# Designing a minibinder against a DUF3795 protein

Our target is a DUF3795 domain-containing protein from a Candidatus Lokiarchaeota archaeon.

Target sequence: MSKIKEQTILLLSYCGLYCGACPSYYKGTCLGCRSEDKAQNRKSKWNCKIRKCCINEKEVQHCGECSDFICPLISKKLIDSHPNNSKFHYRHEIPNNLDQIINMNANDWLKRQEEKWKCEECGGDIVFYDYKCMECEKKYNSGRIHQNGG

Starting binder: SEKEERERRAFERTKPKYEAKVEELYKAGRMEDLREFVENLRRAGEFPTPEMQGYFESKMMIEIIKARREKAAALAASGGTPAEIKAALQ

This is the structural model for those sequences.
């Protein structure tokens, strides 16, 4: 129980995304949104306004705990920017993700995410953007992933 | 792209109607009916792509969460019981 809690919580991003489905996390070039290891050369992570806001301004564990939920950093920047682009369809789950994380327990939510992004053919990791399994390369429909985990 | 912009404009034309229904259900405190309204749009195929459906559903979920939090805060301020406050967040 405790080991699962500690390891799993690192895969919950500040903005409500599952780091386990990130291609950069799979490749090891990013160690997760919550990792402070500066050997990661990830400009987009270190410069992320949402991450900085959670850590330095609001001092919350994720945007779901913020009293200003939802703010323009989430709604305008992440959701409204690409409404009909399959590459970014995974962002449309952010409001529901943050609501679920608060209501059901973050560790239980993370276990659901692991199953949702798991390849049905080989048990490997399906990742954002191309929605393909990184082990067997089976490609999934982005809408199907949402229904499966839904 | 021009396709994405055309689809965005089409969605913007229908959005006021859907927002009016959301406001009606929200003001009436009918949160389960609001969730069902969004689900019925999904079943009816009212969206041109799964991406546009997901976008609309994300915007609606934002409004549902805001409504739940506003109701819970109002109950807390007026002396609502913990059970009433918890129910408002569901």
């Amino acid at each position: 129980m405790s080991k699962i809690k500690e390891q799993t919580i690192l895969l919950l991003s500040y903005c409500g995304l599952y780091c386990g489905a990130c291609p950069s996390y799979y490749k090891g070039t990013c160690l997760g949104c919550r990792s402070e290891d500066k050997a990661q050369n990830r400009k987009s992570k270190w410069n992320c306004k949402i991450r900085k806001c959670c850590i330095n301004e609001k001092e919350v564990q994720h945007c779901g705990e913020c009293s200003d939920f939802i703010c323009p950093l989430i709604s305008k920047k992440l959701i409204d920017s690409h409404p009909n682009n399959s590459k970014f369809h995974y962002r449309h789950e952010i409001p529901n993700n943050l609501d679920q994380i608060i209501n059901m327990n973050a560790n239980d939510w993370l276990k659901r995410q692991e199953e949702k992004w798991k390849c049905e053919e080989c048990g490997g990791d399906i990742v954002f953007y191309d929605y393909k399994c990184m082990e067997c390369e089976k490609k999934y429909n982005s809408g199907r992933i949402h229904q499966n985990g839904g | 792209s021009e396709k994405e912009e055309r689809e965005r404009r089409a969605f913007e034309r229908t959005k006021p109607k859907y927002e009016a229904k959301v406001e009606e259900l929200y003001k009436a405190g009918r949160m389960e009916d609001l969730r069902e309204f969004v689900e019925n749009l999904r079943r009816a195929g009212e969206f041109p792509t799964p991406e546009m459906q997901g976008y609309f559903e994300s915007k609606m979920m934002i409004e549902i969460i805001k409504a739940r939090r506003e109701k819970a805060a109002a109950l807390a301020a007026s002396g609502g019981t913990p059970a009433e406050i918890k129910a408002a967040l569901q």

Every structure here is computer-generated, and every effect on binding is predicted from those structures, not measured.

## 1. Glu51→Ile and Tyr55→Arg

We begin with Glu51→Ile and Tyr55→Arg in the binder's third helix, and the design is far less likely to bind, by the model. Originally, Glu51 lies against the target's Asn84, Ser86 and His89 and hydrogen-bonds to Ser142. Tyr55 covers the target's Ile79, Pro83 and His92 and hydrogen-bonds to Asp80. With a polar tip and an aromatic ring both gone, the binder cannot be placed reliably. Either loss could be responsible, and the starting design remains our baseline.

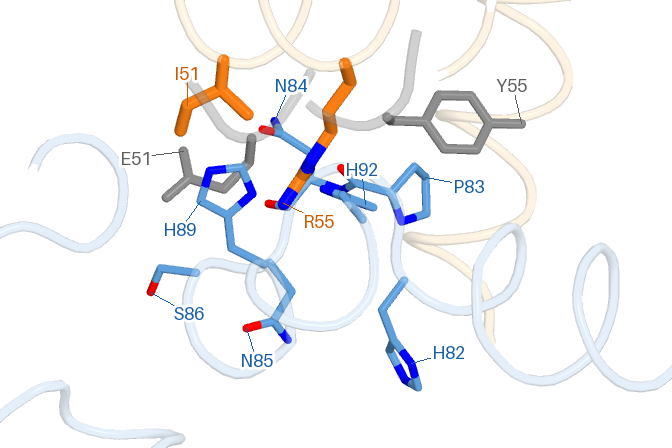
Glu51→Ile and Tyr55→Arg, overlaid on the earlier pose near target Asn84, His89 and His92, with old side chains gray, new ones orange and target residues blue. These views use one predicted model apiece and draw its polar contacts as dashes; some don't hold up in repeat predictions, and the text doesn't count them.

## 2. Val38→Ile and Lys59→Arg

Val38→Ile with Lys59→Arg is predicted to boost binding. Position 38, in the second helix, makes no lasting target contact in either form. Arg59 keeps lysine's salt bridge to the target's Asp80, and the binder's loop residue Thr49 settles against target Asn84. Arginine's broad charged tip may suit the aspartate, though we cannot separate the mutations. Both enter the baseline.

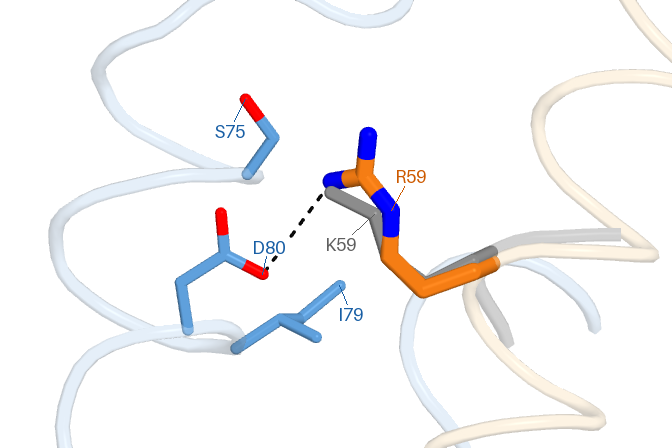
Lys59→Arg beside target Ser75, Ile79 and Asp80.

## 3. Arg68→Gln

Next comes Arg68→Gln, and predicted binding diminishes sharply. Arginine, late in the third helix, forms a salt bridge with the target's Asp99, which the shorter, neutral glutamine only grazes. The binder's Glu7 also loses its hydrogen bond to target Asn84. Charge pairing probably matters here, so we keep arginine.

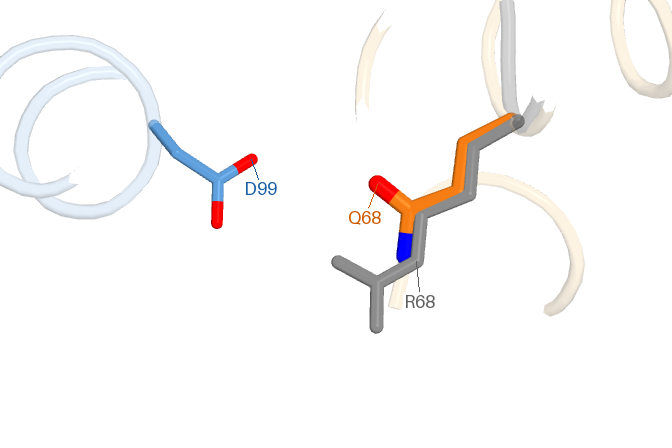
Arg68→Gln beside target Asp99.

## 4. Glu51→Asp and Ser58→Asn

With Glu51→Asp and Ser58→Asn, the model finds binding much less likely. Glu51 had reached the target's Asn84, Ser86 and His89, while Ser58 sat against His92 and Pro95. Now no dependable arrangement emerges. Aspartate may be too short, or asparagine too bulky, and we drop both.

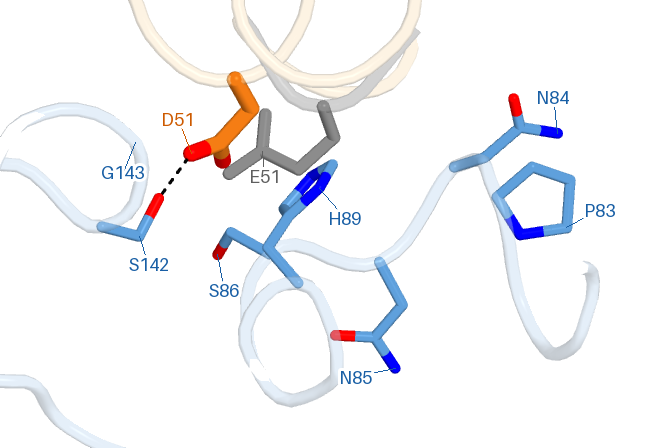
Glu51→Asp near target Asn84, Ser86, His89 and Ser142.

## 5. Glu7→Tyr and Arg8→Glu

In the first helix, Glu7→Tyr and Arg8→Glu are predicted to diminish binding greatly. Tyrosine still touches the target's Asn84 but lacks glutamate's hydrogen bond to it. Arg8 had rested on target Pro83, which Glu8 hardly reaches. The binder's Thr49 and Met52 lose contacts with the same loop, suggesting a looser hold on it. The baseline stands.

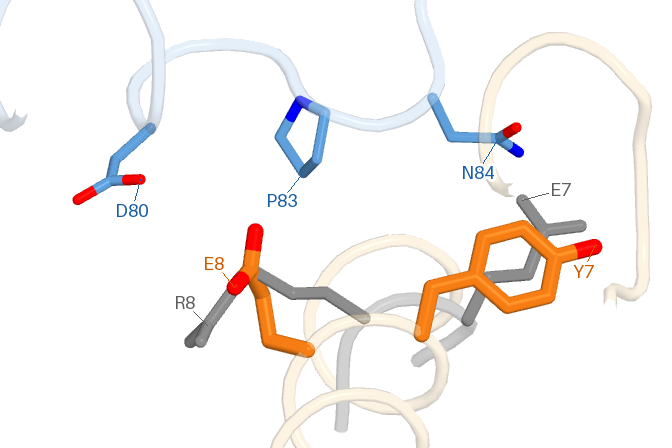
Glu7→Tyr and Arg8→Glu near target Asp80, Pro83 and Asn84.

## 6. Glu4→Ala and Arg59→Pro

Glu4→Ala and Arg59→Pro leave the design far less likely to bind, by the model. Glu4 only brushed the target's Asn85, whereas Arg59 paired with Asp80. The new complex is too uncertain to read. Proline is the likelier cause, since it removes the charge and tends to break a helix. Neither mutation stays.

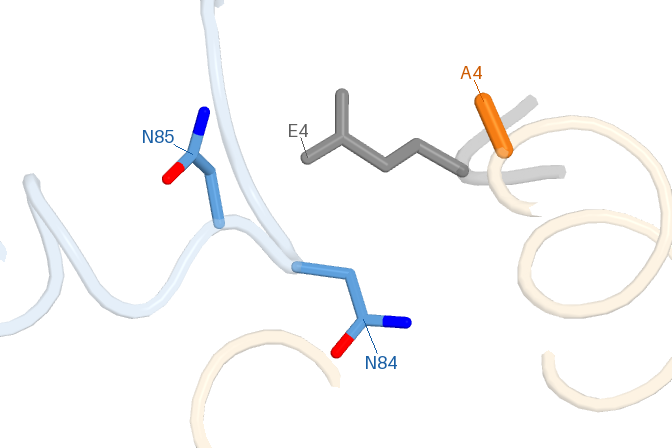
Glu4→Ala, overlaid on the earlier pose near target Asn84 and Asn85.

## 7. Met52→Ile and Gly54→Asn

Now take Met52→Ile and Gly54→Asn: predicted binding falls steeply. In the baseline, Met52 lies against the target's Pro83 and Asn84, and Gly54 just skims His89 and His92. The model finds no convincing placement for the mutant. Adding a side chain at glycine might crowd those histidines, but this pair alone cannot tell us. We set it aside.

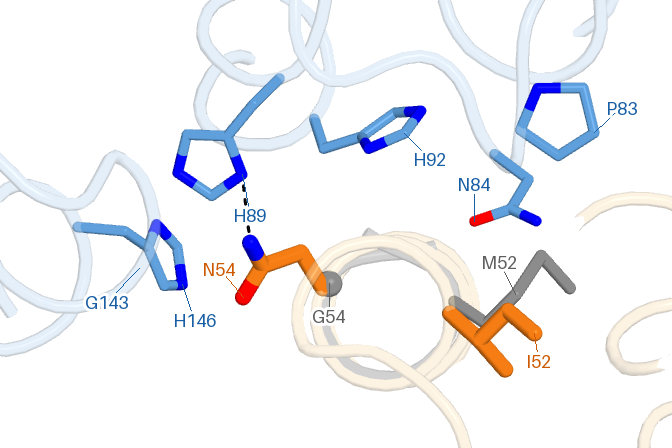
Met52→Ile and Gly54→Asn near target Pro83, Asn84, His89 and His92.

## 8. Met52→Arg and Tyr55→Phe

Combining Met52→Arg with Tyr55→Phe is predicted to diminish binding substantially. Arg52 gives up methionine's contacts with the target's Pro83 and Asn84. Phe55 stays against target Asp80 and Pro83 but loses Ile79 and His92, and without a hydroxyl it cannot hydrogen-bond to Asp80. The binder's Glu7 and Thr49 also lose their bonds to Asn84. Both mutations plausibly contribute, and neither is kept.

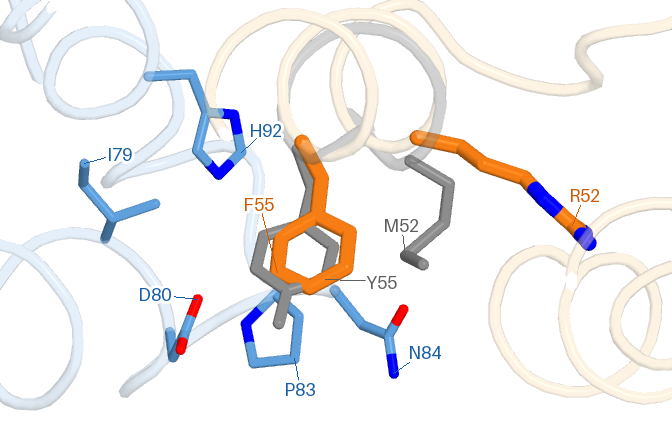
Met52→Arg and Tyr55→Phe near target Ile79, Asp80, Pro83, Asn84 and His92.

## 9. Tyr26→Lys and Ser58→Ala

Tyr26→Lys and Ser58→Ala make the design more likely to bind, by the model. Position 26, in the first helix, has no persistent target contact before or after. Ala58 keeps serine's contacts with the target's His92 and Pro95 and adds Ile79. A small, helix-favoring methyl group may suit this largely nonpolar patch, although Lys26 could also contribute. The binder's Phe11 gains contact with target Pro83, while Thr49 and Met52 loosen against that loop. This is our new baseline.

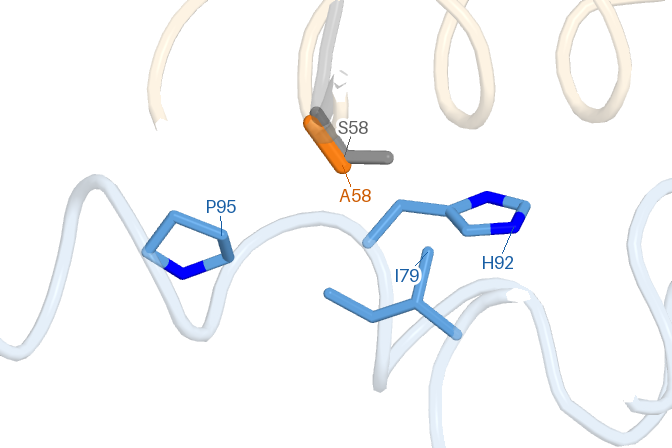
Ser58→Ala beside target Ile79, His92 and Pro95.

## 10. Pro50→Lys and Gly54→Ala

For Pro50→Lys and Gly54→Ala, the model rates binding far less likely. At the start of the third helix, lysine, like proline, scarcely touches the target. Ala54 presses on target His89, which glycine only skimmed. Meanwhile, the binder's Glu51 loses His89, and both Glu51 and Tyr55 lose backbone hydrogen bonds to target His92. Even a methyl group may push the helix away, though losing proline could matter too. We keep the baseline.

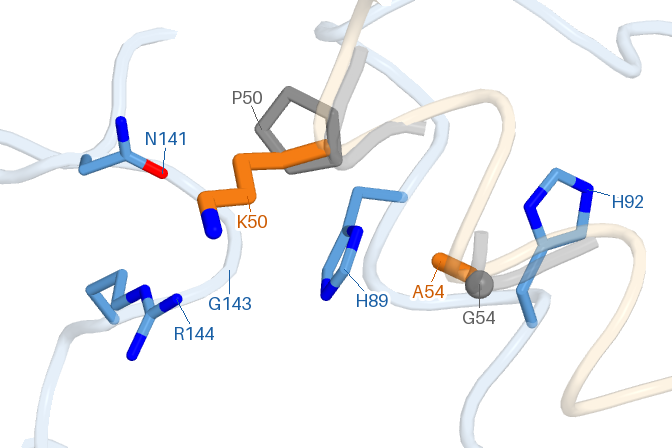
Pro50→Lys and Gly54→Ala near target His89, His92, Asn141 and Gly143.

## 11. Tyr55→His and Arg59→Lys

Tyr55→His together with Arg59→Lys is predicted to diminish binding. Histidine preserves tyrosine's hydrogen bonds and its contacts with the target's Ile79, Pro83 and His92, but fits less closely against Asp80. Lysine retains the Asp80 salt bridge, and the binder's Phe11 leaves target Pro83. These modest shifts do not clearly explain the decline. Tyrosine and arginine stay.

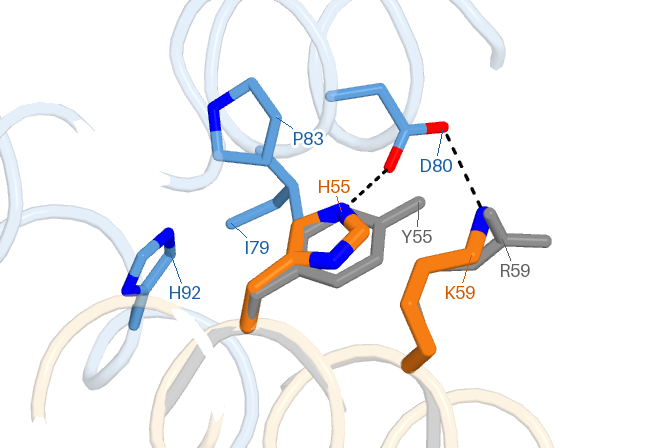
Tyr55→His and Arg59→Lys beside target Ile79, Asp80, Pro83 and His92.

## 12. Gln53→Lys

With Gln53→Lys, predicted binding is essentially unchanged. Although this position is in the third helix, neither side chain holds a contact with the target, so the added charge probably has little to act on. We retain glutamine.

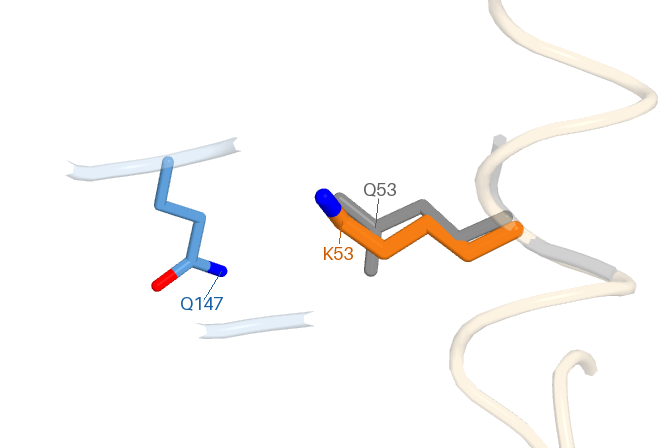
Gln53→Lys with target Gln147.

## 13. Met52→Ile

On its own, Met52→Ile is predicted to boost binding. In the current baseline, methionine offers a backbone hydrogen bond to the target's Asn84, whereas isoleucine nestles against that residue. The binder's Thr49 closes on Asn84 again, and Arg59 gains target Ile79. A compact, branched side chain seems to seat this loop better. That points toward Gly54→Asn as the trouble in design 7, although the baseline has since changed. Ile52 is carried forward.

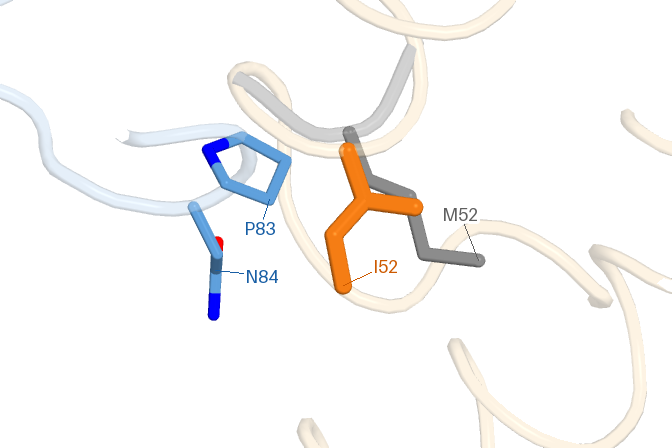
Met52→Ile beside target Pro83 and Asn84.

## 14. Arg59→Gln

After Arg59→Gln, the design is much less likely to bind, by the model. Glutamine trades the salt bridge with the target's Asp80 for a hydrogen bond and loses Ile79. The binder's Tyr55 also loses its bond to Asp80, and Glu7 its bond to target Asn84. Glutamine apparently offers neither the charge nor the surface to secure this patch. Arginine remains.

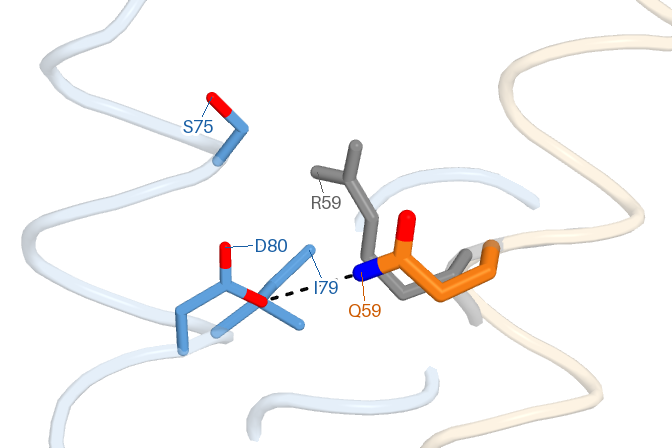
Arg59→Gln near target Ser75, Ile79 and Asp80.

## 15. Arg59→Tyr

Arg59→Tyr leaves the design about as likely to bind, by the model. The salt bridge disappears, but the ring spreads over the target's Ser75, Ile79 and Asp80, and tyrosine hydrogen-bonds to Asp80. So broader contact can apparently stand in for charge. With no clear gain, the baseline keeps arginine.

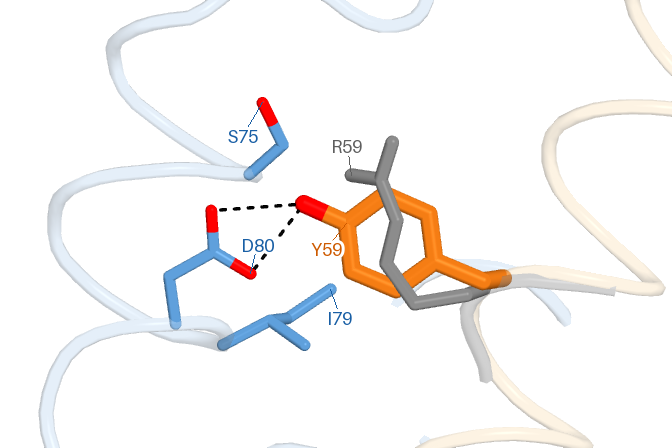
Arg59→Tyr beside target Ser75, Ile79 and Asp80.

## 16. Glu51→Tyr and Arg59→Gln

Pairing Glu51→Tyr with Arg59→Gln diminishes predicted binding. Tyr51 gives up glutamate's contacts with the target's Asn84, Ser86 and Ser142. It keeps His89, adds Pro83, Asn85 and His92, and hydrogen-bonds to the backbone of His82. Gln59 only grazes target Ile79 and Asp80. The decline is smaller than with Gln59 alone, so tyrosine may partly compensate, but we adopt neither.

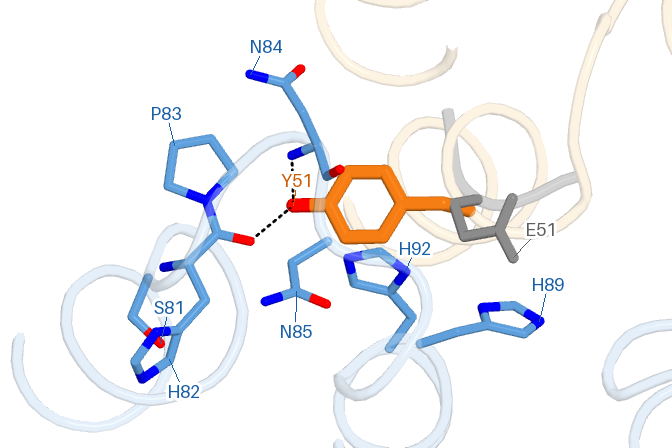
Glu51→Tyr near target His82, Pro83, Asn85, His89 and His92.

## 17. Ala58→Leu and Ile65→Asn

Ala58→Leu and Ile65→Asn are predicted to diminish binding severely. Ala58 had fitted against the target's Ile79, His92 and Pro95, and Ile65 against Phe69 and Asp99. The mutant has no trustworthy bound structure. Leucine may overfill a tight space, while polar asparagine may be a poor partner for phenylalanine. Both are discarded.

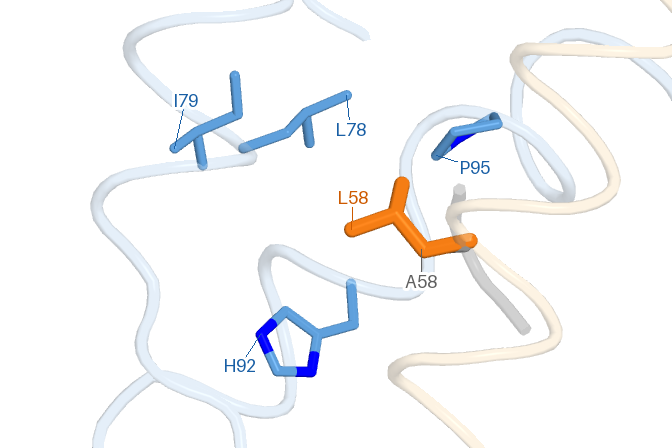
Ala58→Leu near target Leu78, Ile79, His92 and Pro95.

## What this target wants

The best overall is design 13, carrying Tyr26→Lys, Val38→Ile, Met52→Ile, Ser58→Ala and Lys59→Arg. By the model, it is far more likely to bind than the starting design, and its interface is predicted with confidence.

Final binder: SEKEERERRAFERTKPKYEAKVEELKKAGRMEDLREFIENLRRAGEFPTPEIQGYFEARMMIEIIKARREKAAALAASGGTPAEIKAALQ

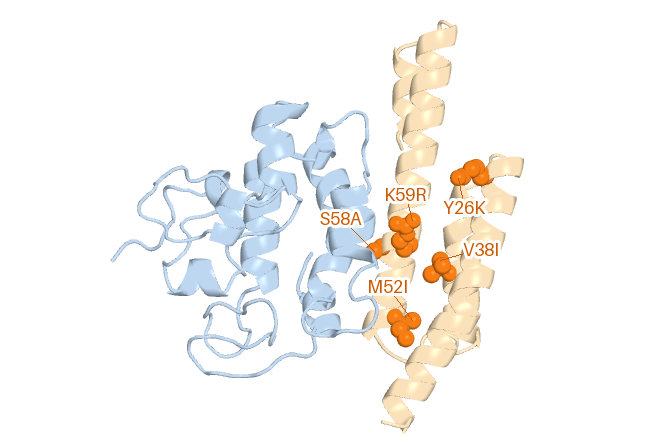
The final complex, with the target pale blue, the binder pale orange and side chains that differ from the start as orange spheres.

The predictions favor an interface carried by the binder's third helix. At its center, they prefer Tyr55, with a ring for the target's Ile79 and Pro83 and a hydroxyl for Asp80. Position 59 does best with arginine or tyrosine, each engaging both Asp80 and Ile79. Binder positions 54 and 58 seem to need very little bulk, glycine and alanine respectively, though the evidence comes from paired mutations.

Around the target's Asn84 loop, the predictions favor compact Ile52 and hydrogen bonds from the binder's Glu7 and Thr49, with Glu51 reaching target Ser142. Farther along, the binder's nonpolar Ile62 and Ile65 cover target Ile70, Pro95 and Phe69, while its Arg69 hydrogen-bonds to the backbone of target Gly64 and Cys66. Arginine is also preferred at binder position 68, although its salt bridge to target Asp99 comes and goes and is absent from the final model.

What the predictions argue against is crowding the target's His89 and His92, putting proline in the middle of the binding helix, and placing glutamine at binder position 59 or 68.